# Minibinder design against a DUF86 domain-containing protein

Target sequence: MSDILYSTELIESFITGTNSFEVYCKDLKTKGAVERHLGIIGEAVNKFLKESDQNKLVHAVQMISLRNRLIHSYDVVDDAIIWSIITRHLSPLKLEVQQKLGQ

Starting minibinder: HSPAERLAIMQQTLLNILVLIYEALKKDIRGDPSKKEKSKNIIVARADAGDGLEKHIELTKQFIALVEDKEIKAKLEAELAKLEAL

Backbone model:
Amino acid sequence: MSDILYSTELIESFITGTNSFEVYCKDLKTKGAVERHLGIIGEAVNKFLKESDQNKLVHAVQMISLRNRLIHSYDVVDDAIIWSIITRHLSPLKLEVQQKLGQ
Amino acid sequence: HSPAERLAIMQQTLLNILVLIYEALKKDIRGDPSKKEKSKNIIVARADAGDGLEKHIELTKQFIALVEDKEIKAKLEAELAKLEAL
Repeated sequence: MSDILYSTELIESFITGTNSFEVYCKDLKTKGAVERHLGIIGEAVNKFLKESDQNKLVHAVQMISLRNRLIHSYDVVDDAIIWSIITRHLSPLKLEVQQKLGQ
Repeated sequence: HSPAERLAIMQQTLLNILVLIYEALKKDIRGDPSKKEKSKNIIVARADAGDGLEKHIELTKQFIALVEDKEIKAKLEAELAKLEAL
């Protein structure tokens, strides 16, 4: 659970100065870091779900399922999907995880 | 629905729509350069729309117009109806 929060906060930090999709697309270092940490989050969510039948990380499960479908894609439209994930759907995931940790 | 429940429903519905957008891209849109470019612009605009319900409804309708697969279109229309009910 704490690995999920840590990587989520890192992604938020990485994109703090990234003000548009066009800037994101050209920033190969930030893109690489974001994709790595989405992978870390995905593994941590999968482990958590295997260990608990009562947890409902519903938003996280769908977000990670979508990220997994983007593995092996280098199309700019897939970059747009990742951009939507990190700008629209990361905050709800963080809140969901924080509530499960009692934070 | 309370305000917190309405926000949660909206967030979940927007993620469901993003998954369906990916499925439509994979199935038929990715092979059409014009539709792919329009799809990219819609996805980026979605990311920039914040919590603007009416903007998300408009963008979802624009994307549905690009989809030819009947099953994916029907699923998108079901999610659109959830947004319109908020």

All structures and binding effects described here are computed predictions, not experimental results.

## Polar edges and neighbouring packing sites

Round 1 applies R30K+R46F+D51L to the starting design, which is the first baseline. On the binder, Arg30 forms salt bridges with target Asp75 and Asp78, Arg46 hydrogen-bonds to target Ser84, and Asp51 grazes target Arg88. The variant is predicted to bind much more weakly and is dropped. Leu51 rests against Arg88 and Phe46 makes a backbone hydrogen bond with it, but Lys30 finds no lasting partner and binder Lys36 lets go of Asp75. Poorer charge pairing at this acidic patch may contribute.

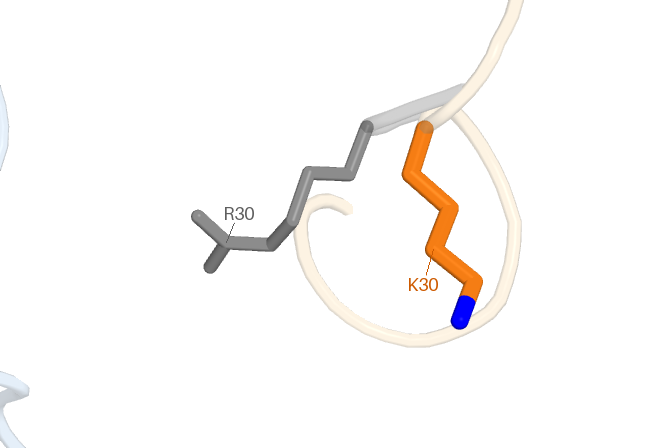
R30K, with the old binder laid onto the new pose and no target residue near enough to draw; close-ups show old side chains in gray, new ones in orange and target residues in blue. Only one of the repeated predictions is pictured each time, with dashes for its possible hydrogen bonds; the text follows the consensus of the predictions, so the two can differ.

Round 2 tries L15K+I43R. Leu15, on binder helix 1, lies against target His59, Gln62 and His89, while Ile43, on helix 2, covers target Ala80 and Ile81. The pair is predicted to be very harmful, and the binder can no longer be placed reliably. A likely cause is the cost of burying positive charges where nonpolar side chains sat.

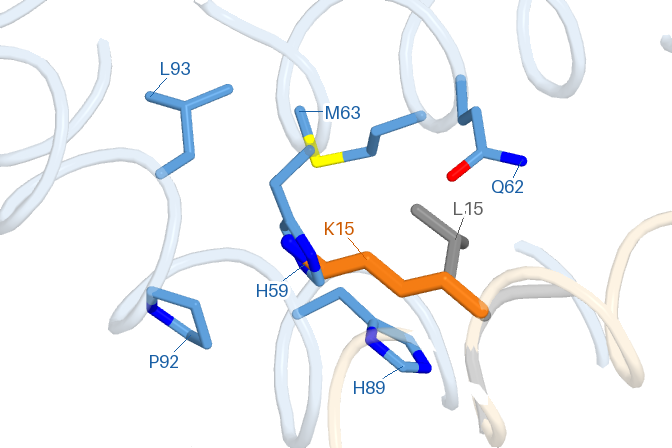
L15K laid onto the earlier pose, among target His59, Gln62, Met63 and His89.

Round 3 makes Q11L+R30K+K40I. Besides the Arg30 salt bridges, this involves binder Gln11, which touches target Pro92, and Lys40, which lies across target Phe21, Val76 and Val77. Predicted binding is far weaker. With no dependable model of the complex, the loss cannot be traced to a particular contact or substitution.

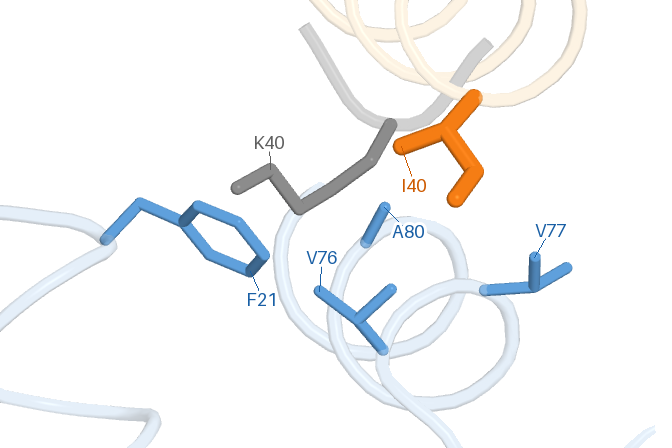
K40I with target Phe21, Val76, Val77 and Ala80.

## The rim around target Arg88

Round 4 introduces Q11N+S39A. Binder Gln11 sits against target Pro92, and Ser39, on helix 2, has no regular contact with the target. This design is predicted to bind more tightly and becomes the baseline. Asn11 keeps the Pro92 contact and adds a hydrogen bond to target Arg88. The shorter amide may be better placed for that bond, and alanine may steady helix 2, but the two effects are not separated.

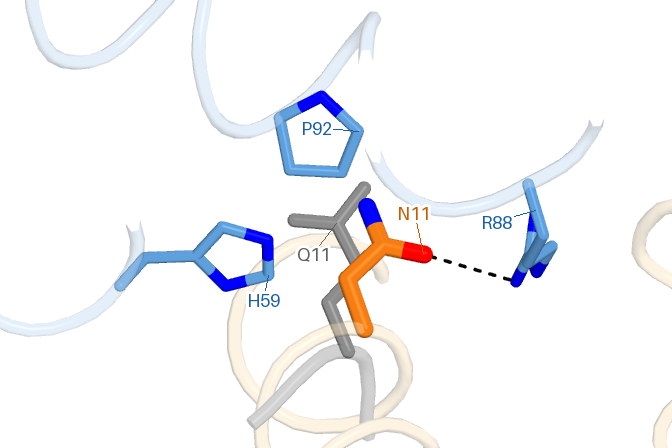
Q11N with target His59, Arg88 and Pro92.

Round 5 tests N11D+L14Y on helix 1, where Asn11 engages target Arg88 and Pro92, and Leu14 only brushes target Arg88 and His89. Predicted binding is essentially unchanged, so the baseline stays. Asp11 forms a salt bridge with Arg88 and Tyr14 leans on the same arginine, while binder Arg46 loses its bond to target Ser84. A salt bridge near solvent may be worth little more than the hydrogen bond it replaces.

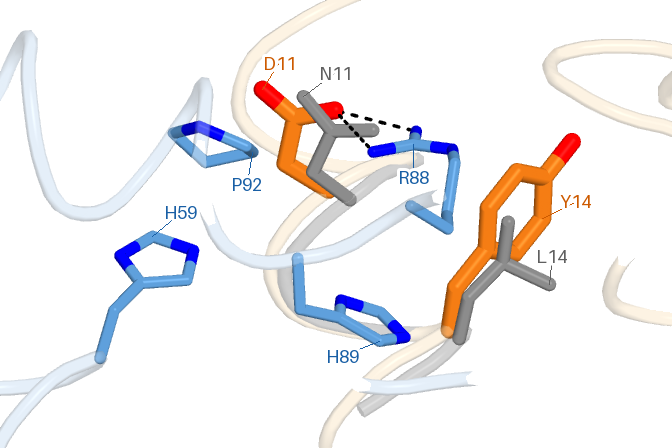
N11D+L14Y with target His59, Arg88, His89 and Pro92.

## Outer charges and positions off the interface

Round 6 combines E23N+R30L+R46N. Binder Glu23 pairs with target Arg69, Arg30 with target Asp75 and Asp78, and Arg46 bonds to target Ser84. The set is predicted to be harmless but brings no gain, and it is not kept. Asn23 hydrogen-bonds to Arg69, Asn46 makes a backbone hydrogen bond with target Arg88, and Leu30 has no stable contact. Binder Asp51 loses a salt bridge to Arg88, while binder Gln12 and Asp48 gain hydrogen bonds to target His59 and Trp83, respectively. The Arg30 salt bridges thus appear dispensable in this combination, perhaps because other contacts compensate.

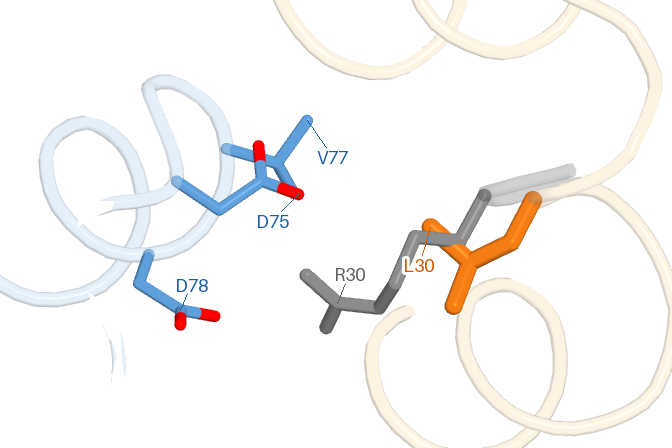
R30L with target Asp75, Val77 and Asp78.

Round 7 makes S2P+N41K, at the binder's N-terminus and on helix 2. Neither original residue holds a contact with the target. The result is predicted to bind more tightly and is adopted as the baseline. The new residues also stay clear of the target; elsewhere, binder Leu25 reaches target Ile81 and binder Arg46 loses its bond to target Ser84. These shifts do not clearly explain the gain.

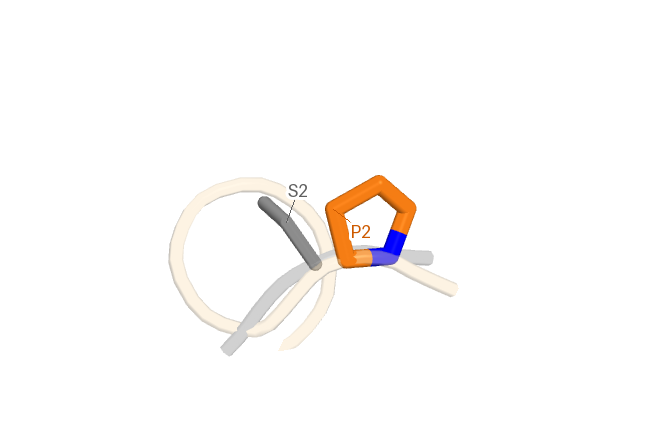
S2P, with no target residue close enough to draw.

## Helix 2 and the flanking loops

Round 8 tries I43F+G50D. Binder Ile43 covers target Ala80 and Ile81, and the loop residue Gly50 makes a backbone hydrogen bond with target Arg88. The variant is predicted to bind far more weakly. Phe43 extends its contacts to target Val77, but Asp50 hardly reaches Arg88, and binder Arg30 loses its salt bridge to target Asp75. The ring may be too bulky, or the loop may need glycine's backbone freedom.

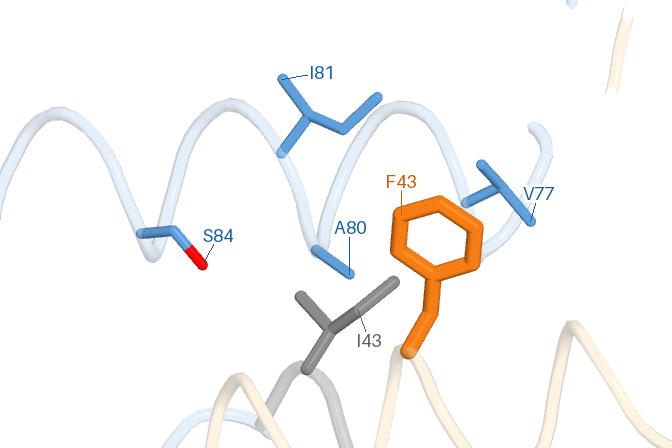
I43F with target Val77, Ala80, Ile81 and Ser84.

Round 9 applies Q12N+R30K. Gln12, on binder helix 1, hydrogen-bonds to target Gln62, and Arg30 spans target Asp75 and Asp78. Together the substitutions are predicted to be very harmful. Neither new residue keeps hold of the target, and binder Glu23 parts from target Arg69. Both side chains may simply fall short of their partners. Every variant containing R30K fares badly, but it never appears alone, and round 6 suggests that losing the Arg30 salt bridges is not the whole explanation.

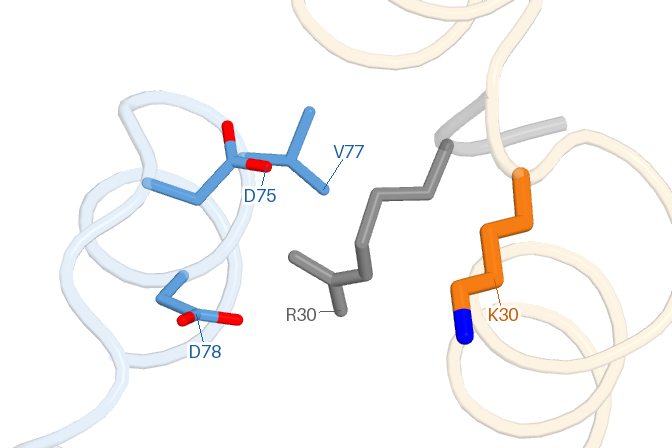
R30K with target Asp75, Val77 and Asp78.

Round 10 tests K41N+R46M+E79Q, which returns position 41 to its starting residue. Binder Arg46 now only skims target Ser84, while Lys41 and the helix 4 residue Glu79 have no settled target contact. The combination is predicted to be helpful and is carried forward as the baseline. None of the new side chains engages the target steadily, although binder Ala47 now meets target Trp83. Removing a positive charge near target Arg88 might let helix 2 settle closer, but no single substitution can be credited.

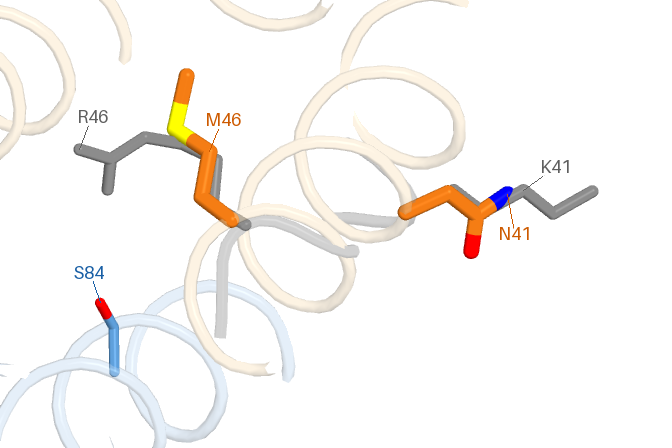
R46M and K41N, with target Ser84.

## The hydrophobic centre and its borders

Round 11 introduces L18T+A47V. Leu18, on binder helix 1, nestles against target Leu66, Ile81 and Ser84, and Ala47 touches target Trp83 and Ser84. Binding is predicted to be much weaker. Thr18 retains Ile81 and hydrogen-bonds to target His89, but gives up Leu66 and Ser84. Val47 has the same partners as alanine. A small polar residue probably fills the leucine site poorly, and two β-branched residues may also strain the helices.

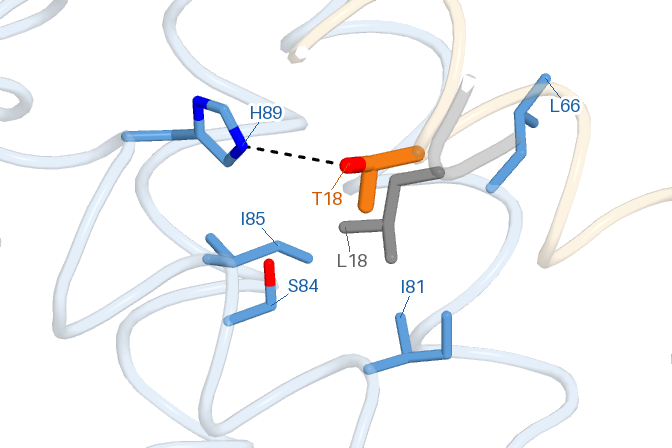
L18T with target Leu66, Ile81, Ser84, Ile85 and His89.

Round 12 makes L18M+K40A+A47M, changing the same two binder sites along with Lys40, which lies over target Phe21, Val76 and Val77. The model predicts a large loss of binding and gives no trustworthy arrangement of the complex. Alanine plausibly removes the packing supplied by lysine's long aliphatic stem, while methionine may crowd position 47 or fit position 18 poorly.

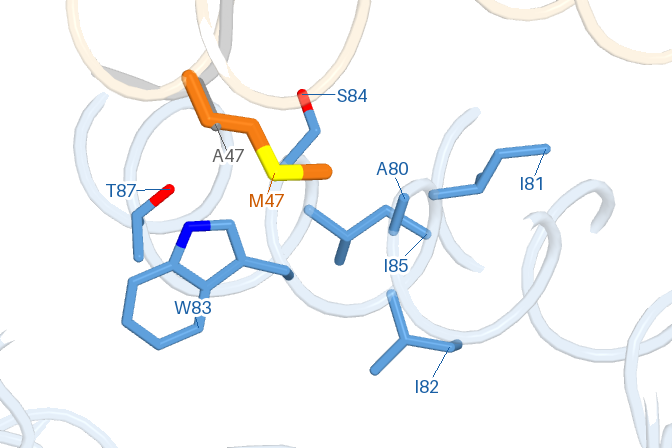
A47M laid onto the earlier pose, with target residues including Ala80, Trp83, Ser84 and Thr87.

Round 13 tries L25Y+D48W. Leu25, on binder helix 1, contacts target Val77, and Asp48, on helix 2, just reaches target Trp83. This variant is predicted to bind more weakly. Tyr25 keeps Val77 and hydrogen-bonds to target Asp75, Trp48 lies against target Asn19 and Trp83, and binder Tyr22 gains contacts that include a hydrogen bond to target Asp78. Binder Arg30, however, loses its salt bridges. The larger rings seem to rearrange the acidic edge without improving the overall fit.

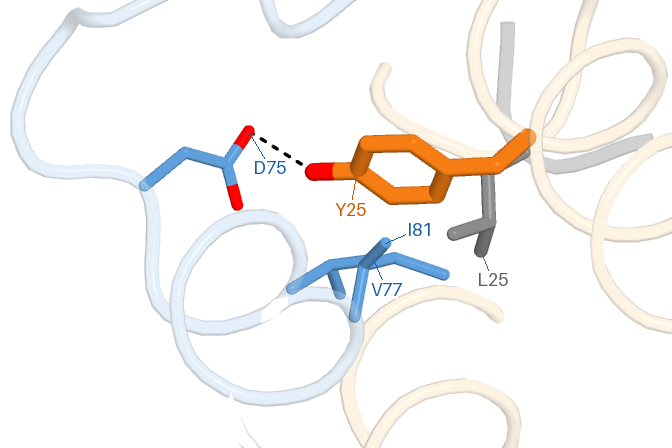
L25Y with target Asp75, Val77 and Ile81.

Round 14 applies L18Y+I43F. Binder Leu18 and Ile43 both contact target Ile81, with the former also on Leu66 and Ser84 and the latter on Ala80. The pair is predicted to be strongly harmful. Tyr18 retains only Ser84, Phe43 again spreads to target Val77, and binder Leu15 shifts from target His59 and Met63 toward Leu66. Aromatic rings are probably too large for this region and push helix 1 out of place.

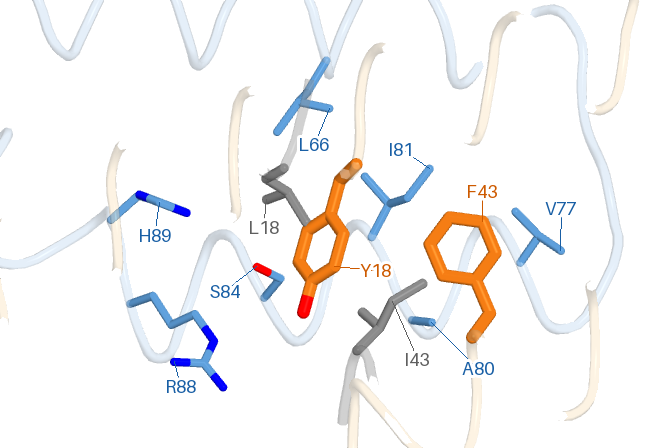
L18Y+I43F with target residues including Leu66, Val77, Ala80, Ile81 and Ser84.

Round 15 combines L14F+L18M+Y22I along helix 1. Leu14 lightly touches target Arg88 and His89, Leu18 occupies its central site, and Tyr22 covers target Leu66, Arg69, Leu70 and Ile81. The design is predicted to bind far more weakly. Phe14 rests on Arg88, but Met18 holds only Leu66, Ile22 misses Leu70, and the salt bridges of binder Arg30 disappear. Thinner packing in the centre is a plausible cause.

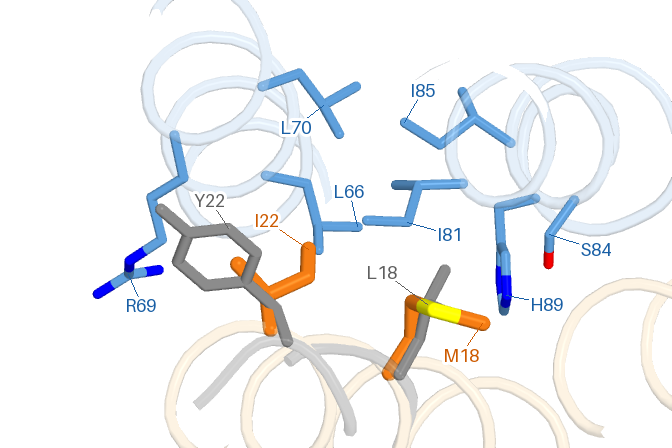
Y22I and L18M, with target residues including Leu66, Arg69, Leu70 and Ile81.

Round 16 tests L18V+G50W. Binder Leu18 links target Leu66, Ile81 and Ser84, and Gly50 has its backbone bond to target Arg88. Predicted binding drops sharply, and the binder's position becomes uncertain. Valine may be too short for the central site, and tryptophan may distort the loop. Every replacement of Leu18 accompanies a large predicted loss, though always alongside other substitutions.

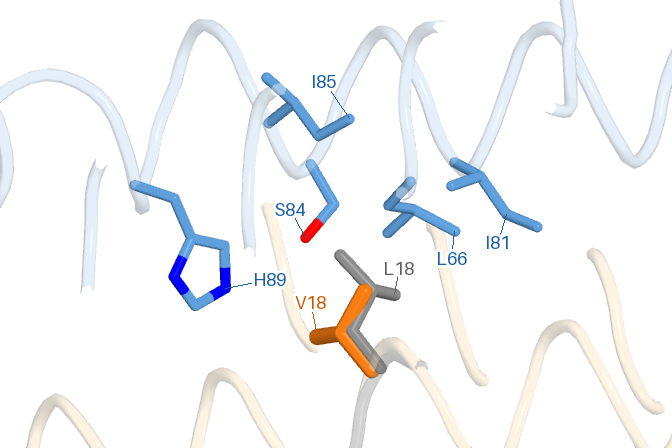
L18V laid onto the earlier pose, with target Leu66, Ile81, Ser84, Ile85 and His89.

## The flanks near target Asp75 and Arg88

Round 17 makes L14F+R30P. Binder Leu14 sits at the fringe of target Arg88 and His89, and Arg30 pairs with target Asp75 and Asp78. The substitutions are predicted to be harmful. Phe14 again meets Arg88, but Pro30 makes no lasting contact, and binder Lys36 and Lys40 lose their packing against target Asp75 and Val77, respectively. Round 6 tolerates similar losses with leucine, so proline's rigid backbone or a lack of compensating contacts may matter here.

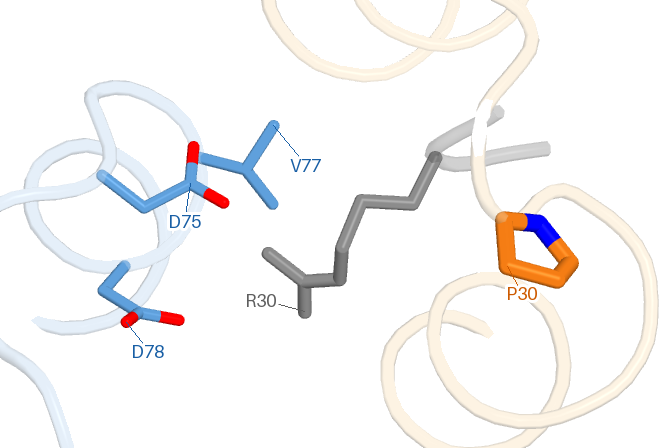
R30P with target Asp75, Val77 and Asp78.

Round 18 tries K40F+D51E. Binder Lys40 stretches over target Phe21, Val76 and Val77, and Asp51 forms a salt bridge with target Arg88. The variant is predicted to bind much more weakly, and no reliable complex emerges. A rigid ring may fit this surface less well than a flexible lysine, whose charge also suits the nearby target acids, although the longer Glu51 could contribute too.

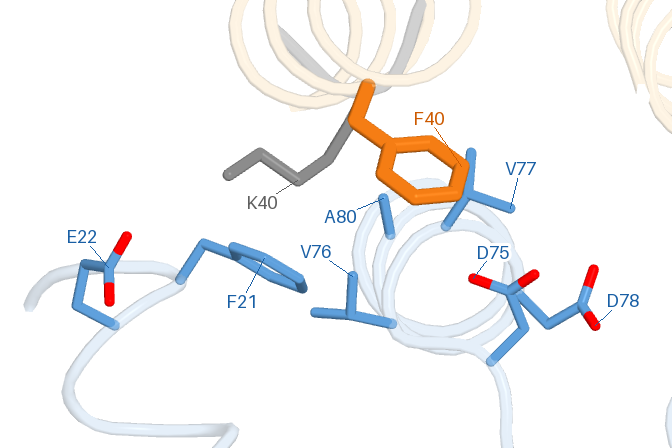
K40F laid onto the earlier pose, with target residues including Phe21, Glu22, Asp75, Val76 and Val77.

## The whole interface

The best design is the baseline from round 10: HPPAERLAIMNQTLLNILVLIYEALKKDIRGDPSKKEKAKNIIVAMADAGDGLEKHIELTKQFIALVEDKEIKAKLEAQLAKLEAL

It carries S2P+Q11N+S39A+R46M+E79Q and is predicted to bind much more tightly than the starting design, with a confidently modelled interface.

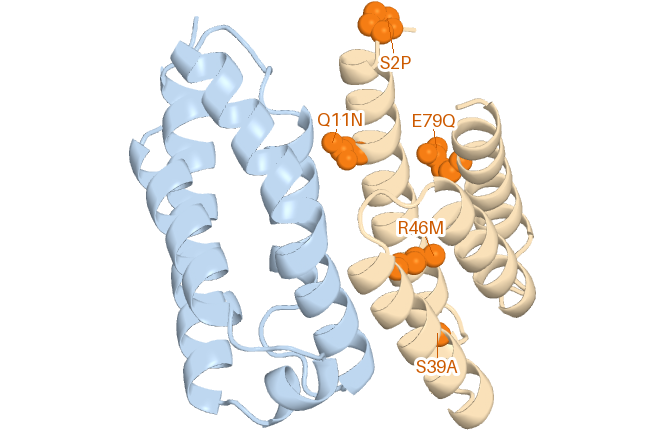
The final complex, with the target in pale blue, the binder in pale orange and side chains that differ from the start as orange spheres.

The predictions favor a closely fitted nonpolar centre: binder Leu18 against target Leu66, Ile81 and Ser84, supported by binder Leu15, Val19, Tyr22, Leu25 and Ile43. On helix 2, they favor a long, flexible Lys40 over target Phe21, Val76 and Val77, and a small Ala47 beside target Trp83.

Around that centre, they favor complementary polar groups. Binder Asn11, the Gly50 backbone and Asp51 engage target Arg88, binder Asn16 bonds to target Gln62, and binder Glu23 pairs with target Arg69. Binder Arg30 and Lys36 meet the target's acidic patch around Asp75, although one combination replaces both Glu23 and Arg30 at no predicted cost.

The changes to avoid, each seen only in combination, are replacing Leu18, Lys40 or Gly50, putting positive charge at positions 15 and 43, placing an aromatic ring at 43, and using lysine or proline at 30. The predicted gains come from modest substitutions at the rim or away from the target that leave the central side chains intact.